Side-chain choices for a minibinder against a DJ-1 family protein

How does a small protein grip a surface where aromatic rings and prolines lie among charged groups? Covering nonpolar surface releases water, but a buried polar group needs a new partner. That is the problem a DJ-1 family protein from Campylobacterales poses for our 68-residue minibinder.

The target, possibly one domain of the protein: MKTVLVPLATGFEEIEFMGIADTLKRAGVNVIIAGLNGANVVVGANGIGVKAEVSLDDVNVDSLDAIALPGGWDGMDNLKKDSRILKIIQTLNEKQKLVSAVCASPLVLEEAKVLPDNYTCYPGCEDPITHGQRQDKPVVVSGNVITSAGPATAILFGLEIVKHLVGGEKYMEVKEGLLIPMITHH

The starting binder: GLEREIERLGRRYPIHFEFHLRYYASEFRRRHGLDPYDAANAAQFIRELEAFLARQGERFERYRRADQ

Here is the predicted structure of the unmutated complex.
């Protein structure tokens, strides 16, 4: 069973959080929903509250197979400023475990010095990044790093994490169950 | 004032405006070392914000046309 940390910070993007957490849970992934300021309700960018299951301080980093960062501007900024988050990202990256971020949150990976040259992010968020090239794609995979563009791509982001951690069969099963093929035109 | 100009830009460039505003305010601080909400910096901030929003608007227009 794979274990993924999904940290919640005030101002997180609600669609992105749920697109990550729900998709991973459908794949049988153990999702740790950790609040930066304890196991409390965390309010998202659009005013929707989510109950964090644990405090970030209680997360055992050695048990993690991945971290997946939701976006939202304030959510990203709060993650980027938190040295515990940066250290977890760096530790996972040093072990070649999966680090991942959507929307503005690739800037957190940049702050941790683990963002590769090929990545995506919400359009425009690449401006302070002085290396590599933003790819104008829904999801970009570069080694052990997965990035994605924004709210509408968050399910595709979660599916790519499933593919990476669990495999192609589970990826296809969850993708079909989420009705992704119905959305895409042929 | 500054608040009126921000409201004008939000009406002109409504797509994800609050996100873009927060983003570019942060970028302005990084580039210039200045507070974007200080009255002394308002003209420069609004000018640069409008240029950024116009570039974003062109990008979103391309996405919209590609969706057709």
């Amino acid at each position: 069973m794979k274990t993924v940390l999904v940290p919640l910070a005030t101002g997180f993007e609600e669609i992105e959080f749920m697109g990550i957490a729900d998709t991973l849970k459908r794949a049988g992934v153990n999702v740790i929903i950790a609040g930066l300021n304890g196991a409390n309700v965390v309010v998202g960018a659009n005013g929707i509250g989510v109950k964090a299951e644990v405090s970030l301080d209680d997360v055992n980093v050695d048990s993690l197979d991945a971290i997946a960062l939701p976006g939202g501007w304030d959510g990203m900024d709060n993650l980027k400023k938190d040295s515990r988050i940066l250290k977890i990202i760096q530790t996972l990256n040093e072990k070649q475990k999966l680090v991942s971020a959507v929307c503005a949150s690739p800037l957190v990976l940049e702050e941790a010095k683990v963002l590769p040259d090929n990545y995506t992010c919400y359009p425009g968020c690449e401006d302070p990044i002085t290396h590599g090239q933003r790819q104008d794609k829904p999801v970009v995979v570069s080694g052990n790093v997965i990035t994605s563009a924004g709210p509408a791509t968050a399910i595709l982001f979660g599916l790519e994490i499933v593919k990476h951690l669990v495999g192609g069969e589970k990826y296809m099963e969850v993708k079909e169950g989420l009705l992704i093929p119905m959305i895409t035109h042929h | 004032g500054l608040e009126r100009e921000i409201e004008r830009l939000g009406r002109r460039y409504p797509i994800h405006f609050e996100f873009h505003l927060r983003y570019y305010a942060s970028e302005f601080r990084r580039r210039h070392g200045l507070d974007p909400y200080d009255a002394a910096n308002a003209a420069q901030f609004i000018r640069e914000l409008e240029a950024f929003l116009a570039r974003q608007g062109e990008r979103f227009e391309r996405y919209r046309r590609a969706d057709q």

All structures and binding changes here come from a model's assessment of each variant's interface, not from measurement. Each candidate makes one replacement in the template, our best design so far, and only improvements carry forward.

Could R59M, in the binder's third helix, give it a tighter hold on the target?

Result: No, a looser hold is predicted. Arg59 rests against target Pro123 and forms a salt bridge with target Glu126, despite the target's positive Arg134 nearby. Methionine keeps only the proline contact, and binder Tyr23 loses target Gly124 and Cys125. The missing charge pair is a plausible cause, though neighbouring contacts shift too.

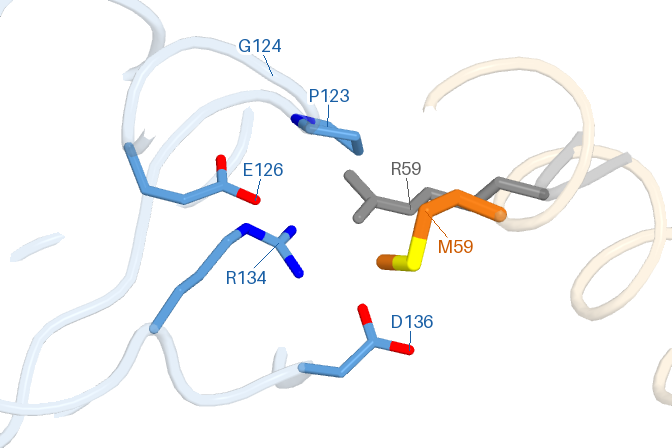
R59M near target Pro123, Glu126 and Arg134, with the old side chain gray, the new one orange and target residues blue. Dashes in these pictures mark polar contacts in a single prediction; the description keeps to bonds found in a majority of the models.

Does R22D, in the binder's second helix, bring about stronger binding than the template's?

Result: No, predicted binding roughly matches it. Aspartate trades a salt bridge with target Asp74 for a like-charge encounter, yet still lies against target Trp73. The bridge seems to contribute little by itself.

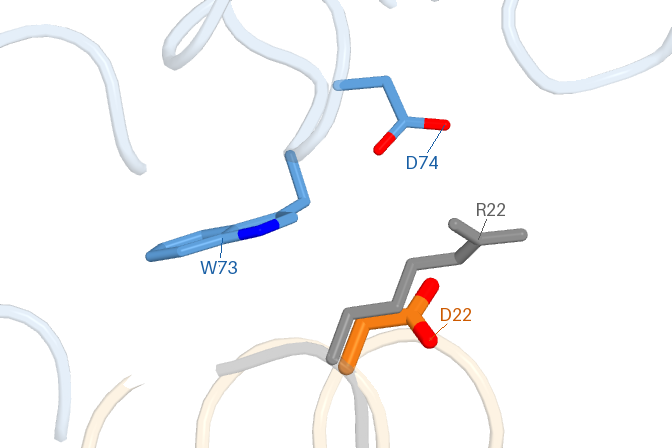
R22D beside target Trp73 and Asp74.

If we swap in H20Y, on the second helix, does the binder hold on any differently?

Result: Yes, it is predicted to hold on better. Histidine only grazes target Tyr122, whereas tyrosine settles against it and hydrogen bonds to the backbone of target Pro123. Elsewhere, binder Phe52 and Gln56 engage target Gly124, and binder Arg31 pairs with target Asp127. The longer side chain may help seat both helices. H20Y enters the template.

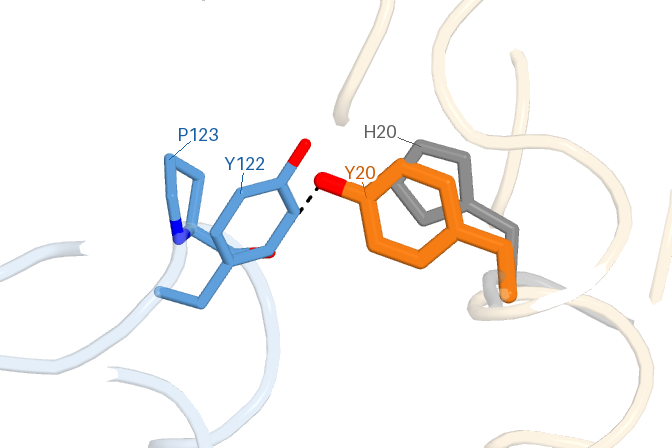
H20Y beside target Tyr122 and Pro123.

With Y23L, one turn along that helix, does the binder still hold on as well?

Result: Yes, and even better in the model. Leucine keeps contact with target Trp73 and Cys125 but gives up target Gly124, including a backbone hydrogen bond. A smaller side chain may fit this largely nonpolar spot more comfortably. Y23L is carried forward.

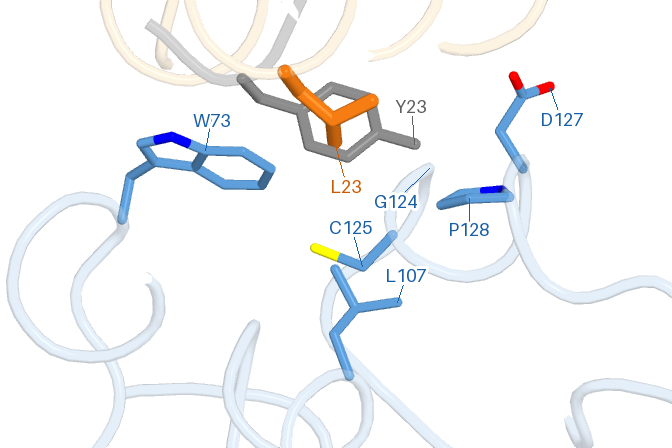
Y23L among target Trp73, Gly124 and Cys125.

What verdict describes the predicted binding consequence of H16A, in a binder loop?

Result: None. Alanine loses histidine's hydrogen bond to target Tyr122 but still touches that residue, suggesting that the bond is dispensable.

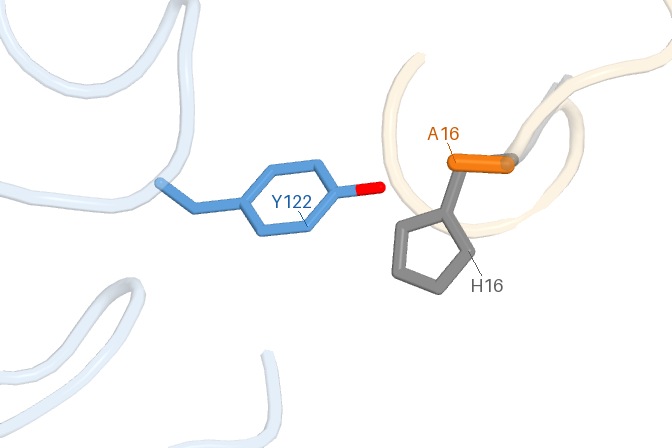
H16A beside target Tyr122.

Where does H16D belong: stronger binder, weaker binder or no change?

Result: No change is predicted. Aspartate preserves both the packing and the hydrogen bond with target Tyr122, and its charge brings no evident advantage.

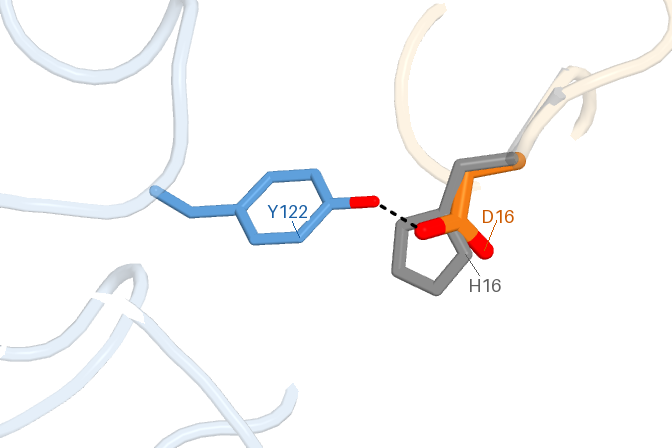
H16D beside target Tyr122.

Could Y63Q, in the third helix, tighten the binder's hold?

Result: No, the modelled hold is looser. Tyr63 lies against target Pro123 and Asp136 and hydrogen bonds to the aspartate. Glutamine finds no lasting partner, and binder Gln56 and Phe60 also lose contacts. A flexible amide apparently cannot stand in for a rigid ring bearing a hydroxyl.

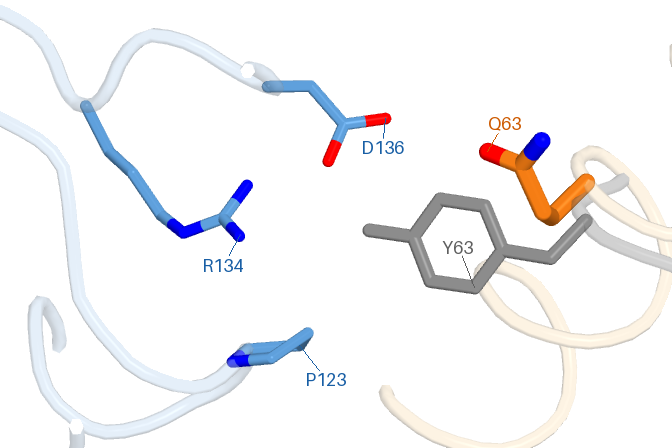
Y63Q near target Pro123, Arg134 and Asp136.

Does R22M bring about stronger binding than the template's?

Result: No, computed binding is about the same. Methionine gives up the salt bridge to target Asp74 but stays against target Trp73, which binder Ser26 now also touches. Again, losing this charge pair appears to cost little.

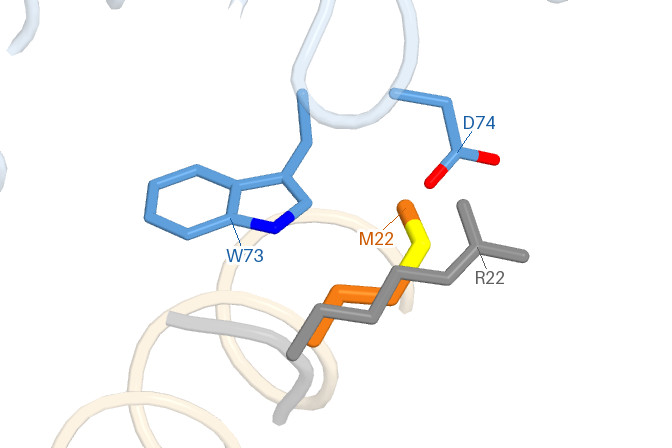
R22M beside target Trp73 and Asp74.

If we swap in Y63I, does the binder hold on any differently?

Result: Yes, it is predicted to lose some grip. Isoleucine keeps none of tyrosine's contacts with target Pro123 and Asp136. Being hydrophobic seems insufficient here, perhaps because this short, branched side chain lacks the reach.

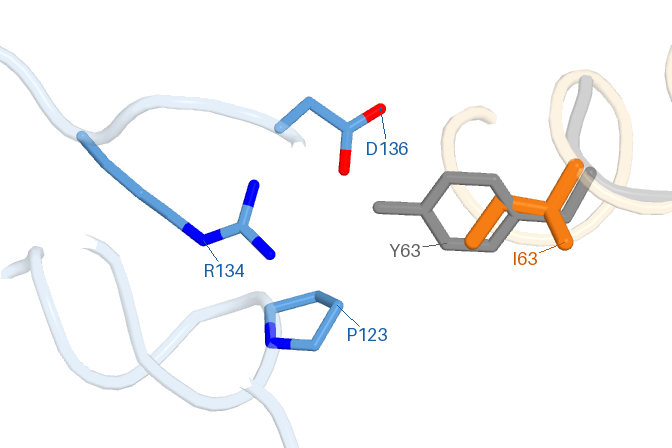
Y63I near target Pro123, Arg134 and Asp136.

Does the R59E candidate still hold the target as well as before?

Result: No, it is expected to hold on less well. Glutamate loses both target Pro123 and the bridge to target Glu126, and brings negative charge near target Asp136. Together with the methionine candidate, this suggests that the acidic neighbourhood favors a long, positive side chain.

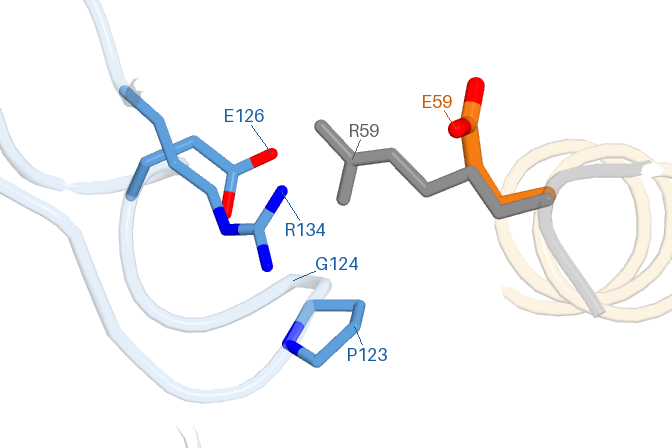
R59E near target Pro123, Glu126 and Arg134.

What is the predicted consequence for binding of E27K, in the second helix?

Result: Decline. Glu27 touches target Pro128 and sits near the like charge of target Asp127, so lysine looks attractive. It does bridge to Asp127, but the proline contact disappears, as does binder Arg31's bridge to that aspartate. One charge pair may merely displace another, and the contacts do not fully explain the decline.

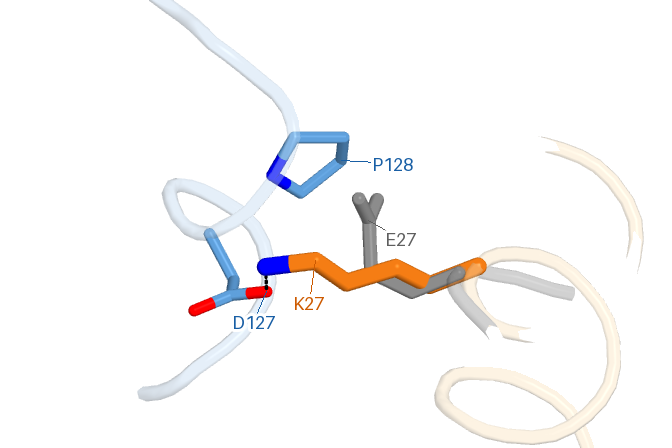
E27K beside target Asp127 and Pro128.

Which bin takes R31V, further along that helix: stronger, weaker or unchanged?

Result: Unchanged, by prediction. Valine drops the salt bridge to target Asp127 and makes no persistent contact of its own. Binder Arg55 also pairs with that aspartate, which may make Arg31 redundant.

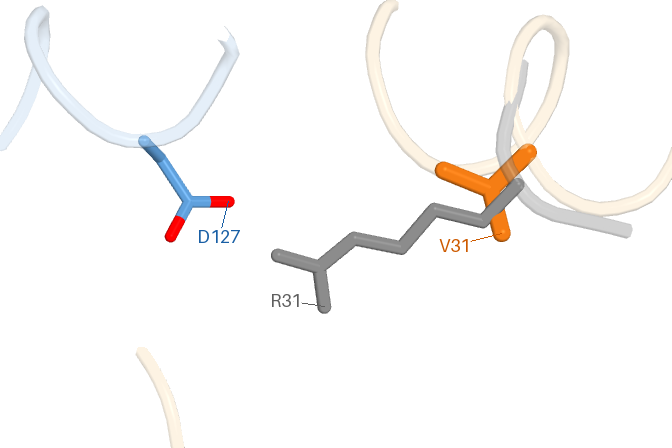
R31V near target Asp127.

Could Y20A give the binder a tighter hold?

Result: No, the predicted hold stays similar. Alanine abandons target Tyr122 and Pro123, while binder Leu23, Ser26 and Arg30 pick up target Gly124, Trp73 and Pro128, respectively. These gains may compensate. Although tyrosine improved on histidine earlier, its contacts do not appear essential in this template, which keeps Tyr20.

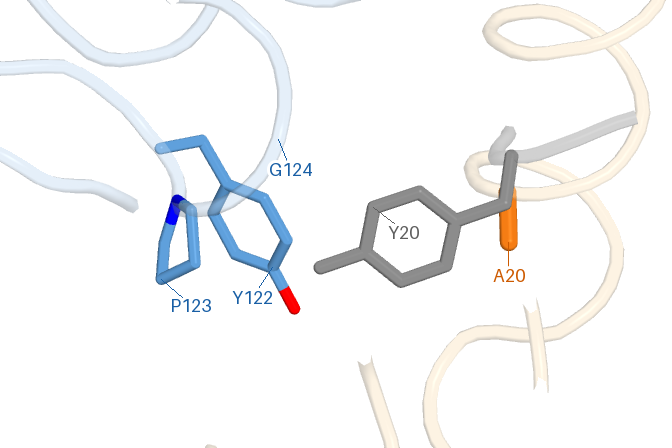
Y20A near target Tyr122, Pro123 and Gly124.

Does L23H bring about stronger binding than the template's?

Result: No, modelled binding is about level. Histidine retains target Trp73 and Cys125 and adds hydrogen bonds to Trp73 and the backbone of target Gly124, while binder Arg55 loses its salt bridge. Both leucine and histidine are smaller than tyrosine, so size may matter more here than polarity.

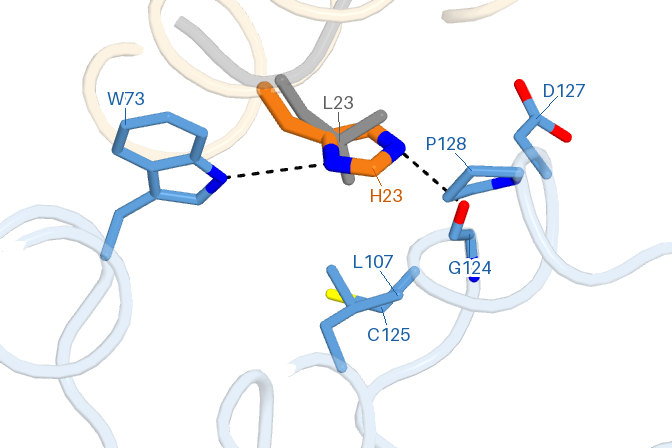
L23H among target Trp73, Gly124 and Cys125.

If we swap in R31N, does the hold change?

Result: Not really, according to the model. Asparagine, like valine, lets go of target Asp127 without evident penalty, supporting the idea that this bridge is optional.

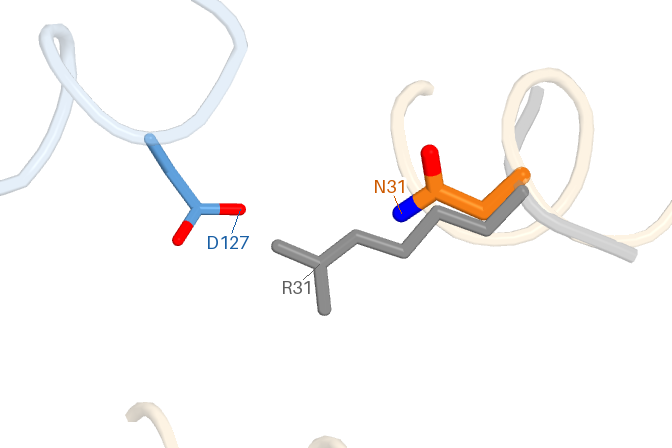
R31N near target Asp127.

Does the Y63S candidate hold on as well as the template?

Result: No, its computed hold is weaker. Serine offers a hydroxyl but probably cannot carry it far enough. The contacts with target Pro123 and Asp136 vanish, and binder Phe60 leaves target Tyr122.

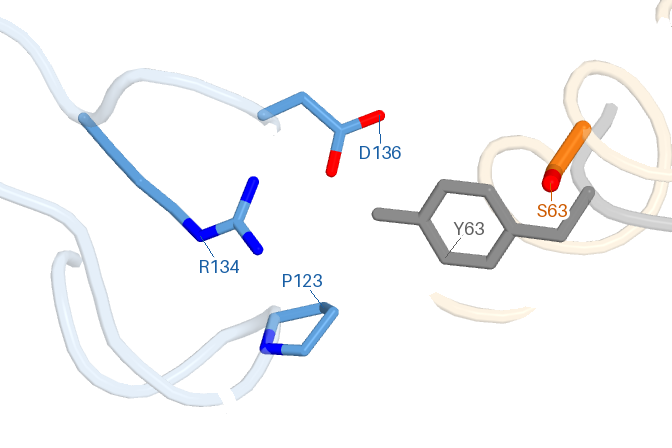
Y63S near target Pro123, Arg134 and Asp136.

What verdict sums up the predicted effect of R22K on binding?

Result: Improvement. Lysine keeps arginine's contact with target Trp73 and its bridge to target Asp74, and also nestles against that aspartate. Since aspartate and methionine each matched arginine here, the gain probably reflects lysine's fit more than charge alone. R22K joins the template.

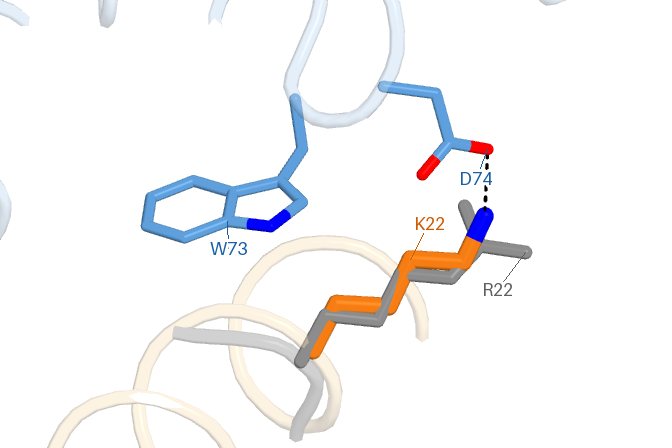
R22K beside target Trp73 and Asp74.

How would you sort Y63P: stronger binder, weaker binder or no change?

Result: A far weaker binder is predicted. Proline loses target Pro123 and Asp136, while binder Phe52 parts from target Gly124 and binder Arg55 loses its bridge to target Asp127. Proline lacks the backbone amide hydrogen that a helix uses, so it may distort the third helix as well as remove the ring.

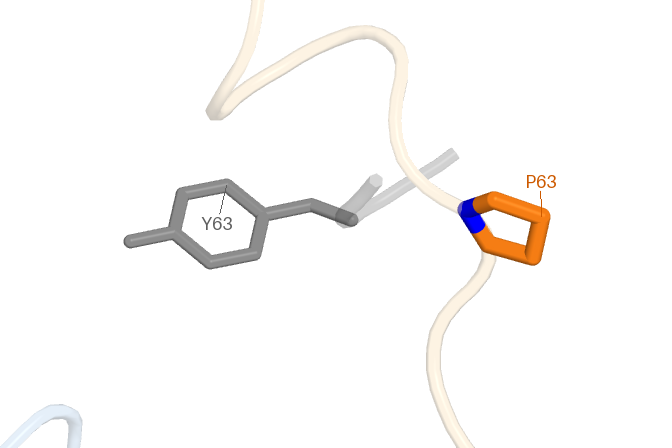
Y63P, with the old binder laid onto the new pose.

The best design overall carries H20Y, R22K and Y23L. It is predicted to bind far better than the start, and its interface is modelled with confidence.

Its sequence: GLEREIERLGRRYPIHFEFYLKLYASEFRRRHGLDPYDAANAAQFIRELEAFLARQGERFERYRRADQ

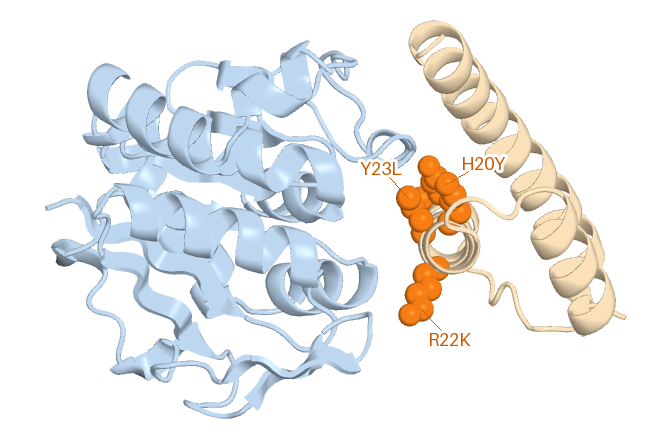
The final complex, with the target pale blue, the binder pale orange and side chains that differ from the start as orange spheres.

What, then, does this target want? On the binder's third helix, the predictions favor Tyr63, whose ring and hydroxyl reach target Pro123 and Asp136, and Arg59, whose long, positive side chain meets target Pro123 and Glu126. On the second helix, they favor lysine at 22 against target Trp73 and Asp74, and a medium-sized leucine or histidine at 23. At 20, tyrosine is preferred to histidine, though alanine serves about as well as tyrosine in a later template. Binder Phe19 lies against target Trp73, Cys103, Ala104, Tyr122 and Cys125, but no candidate tests its importance.

Binder positions 16 and 31 tolerate the replacements tried. The predictions argue against removing the ring at 63, above all for proline, against neutralizing or reversing the charge at 59, and against lysine at 27, where a new salt bridge comes with a looser modelled hold.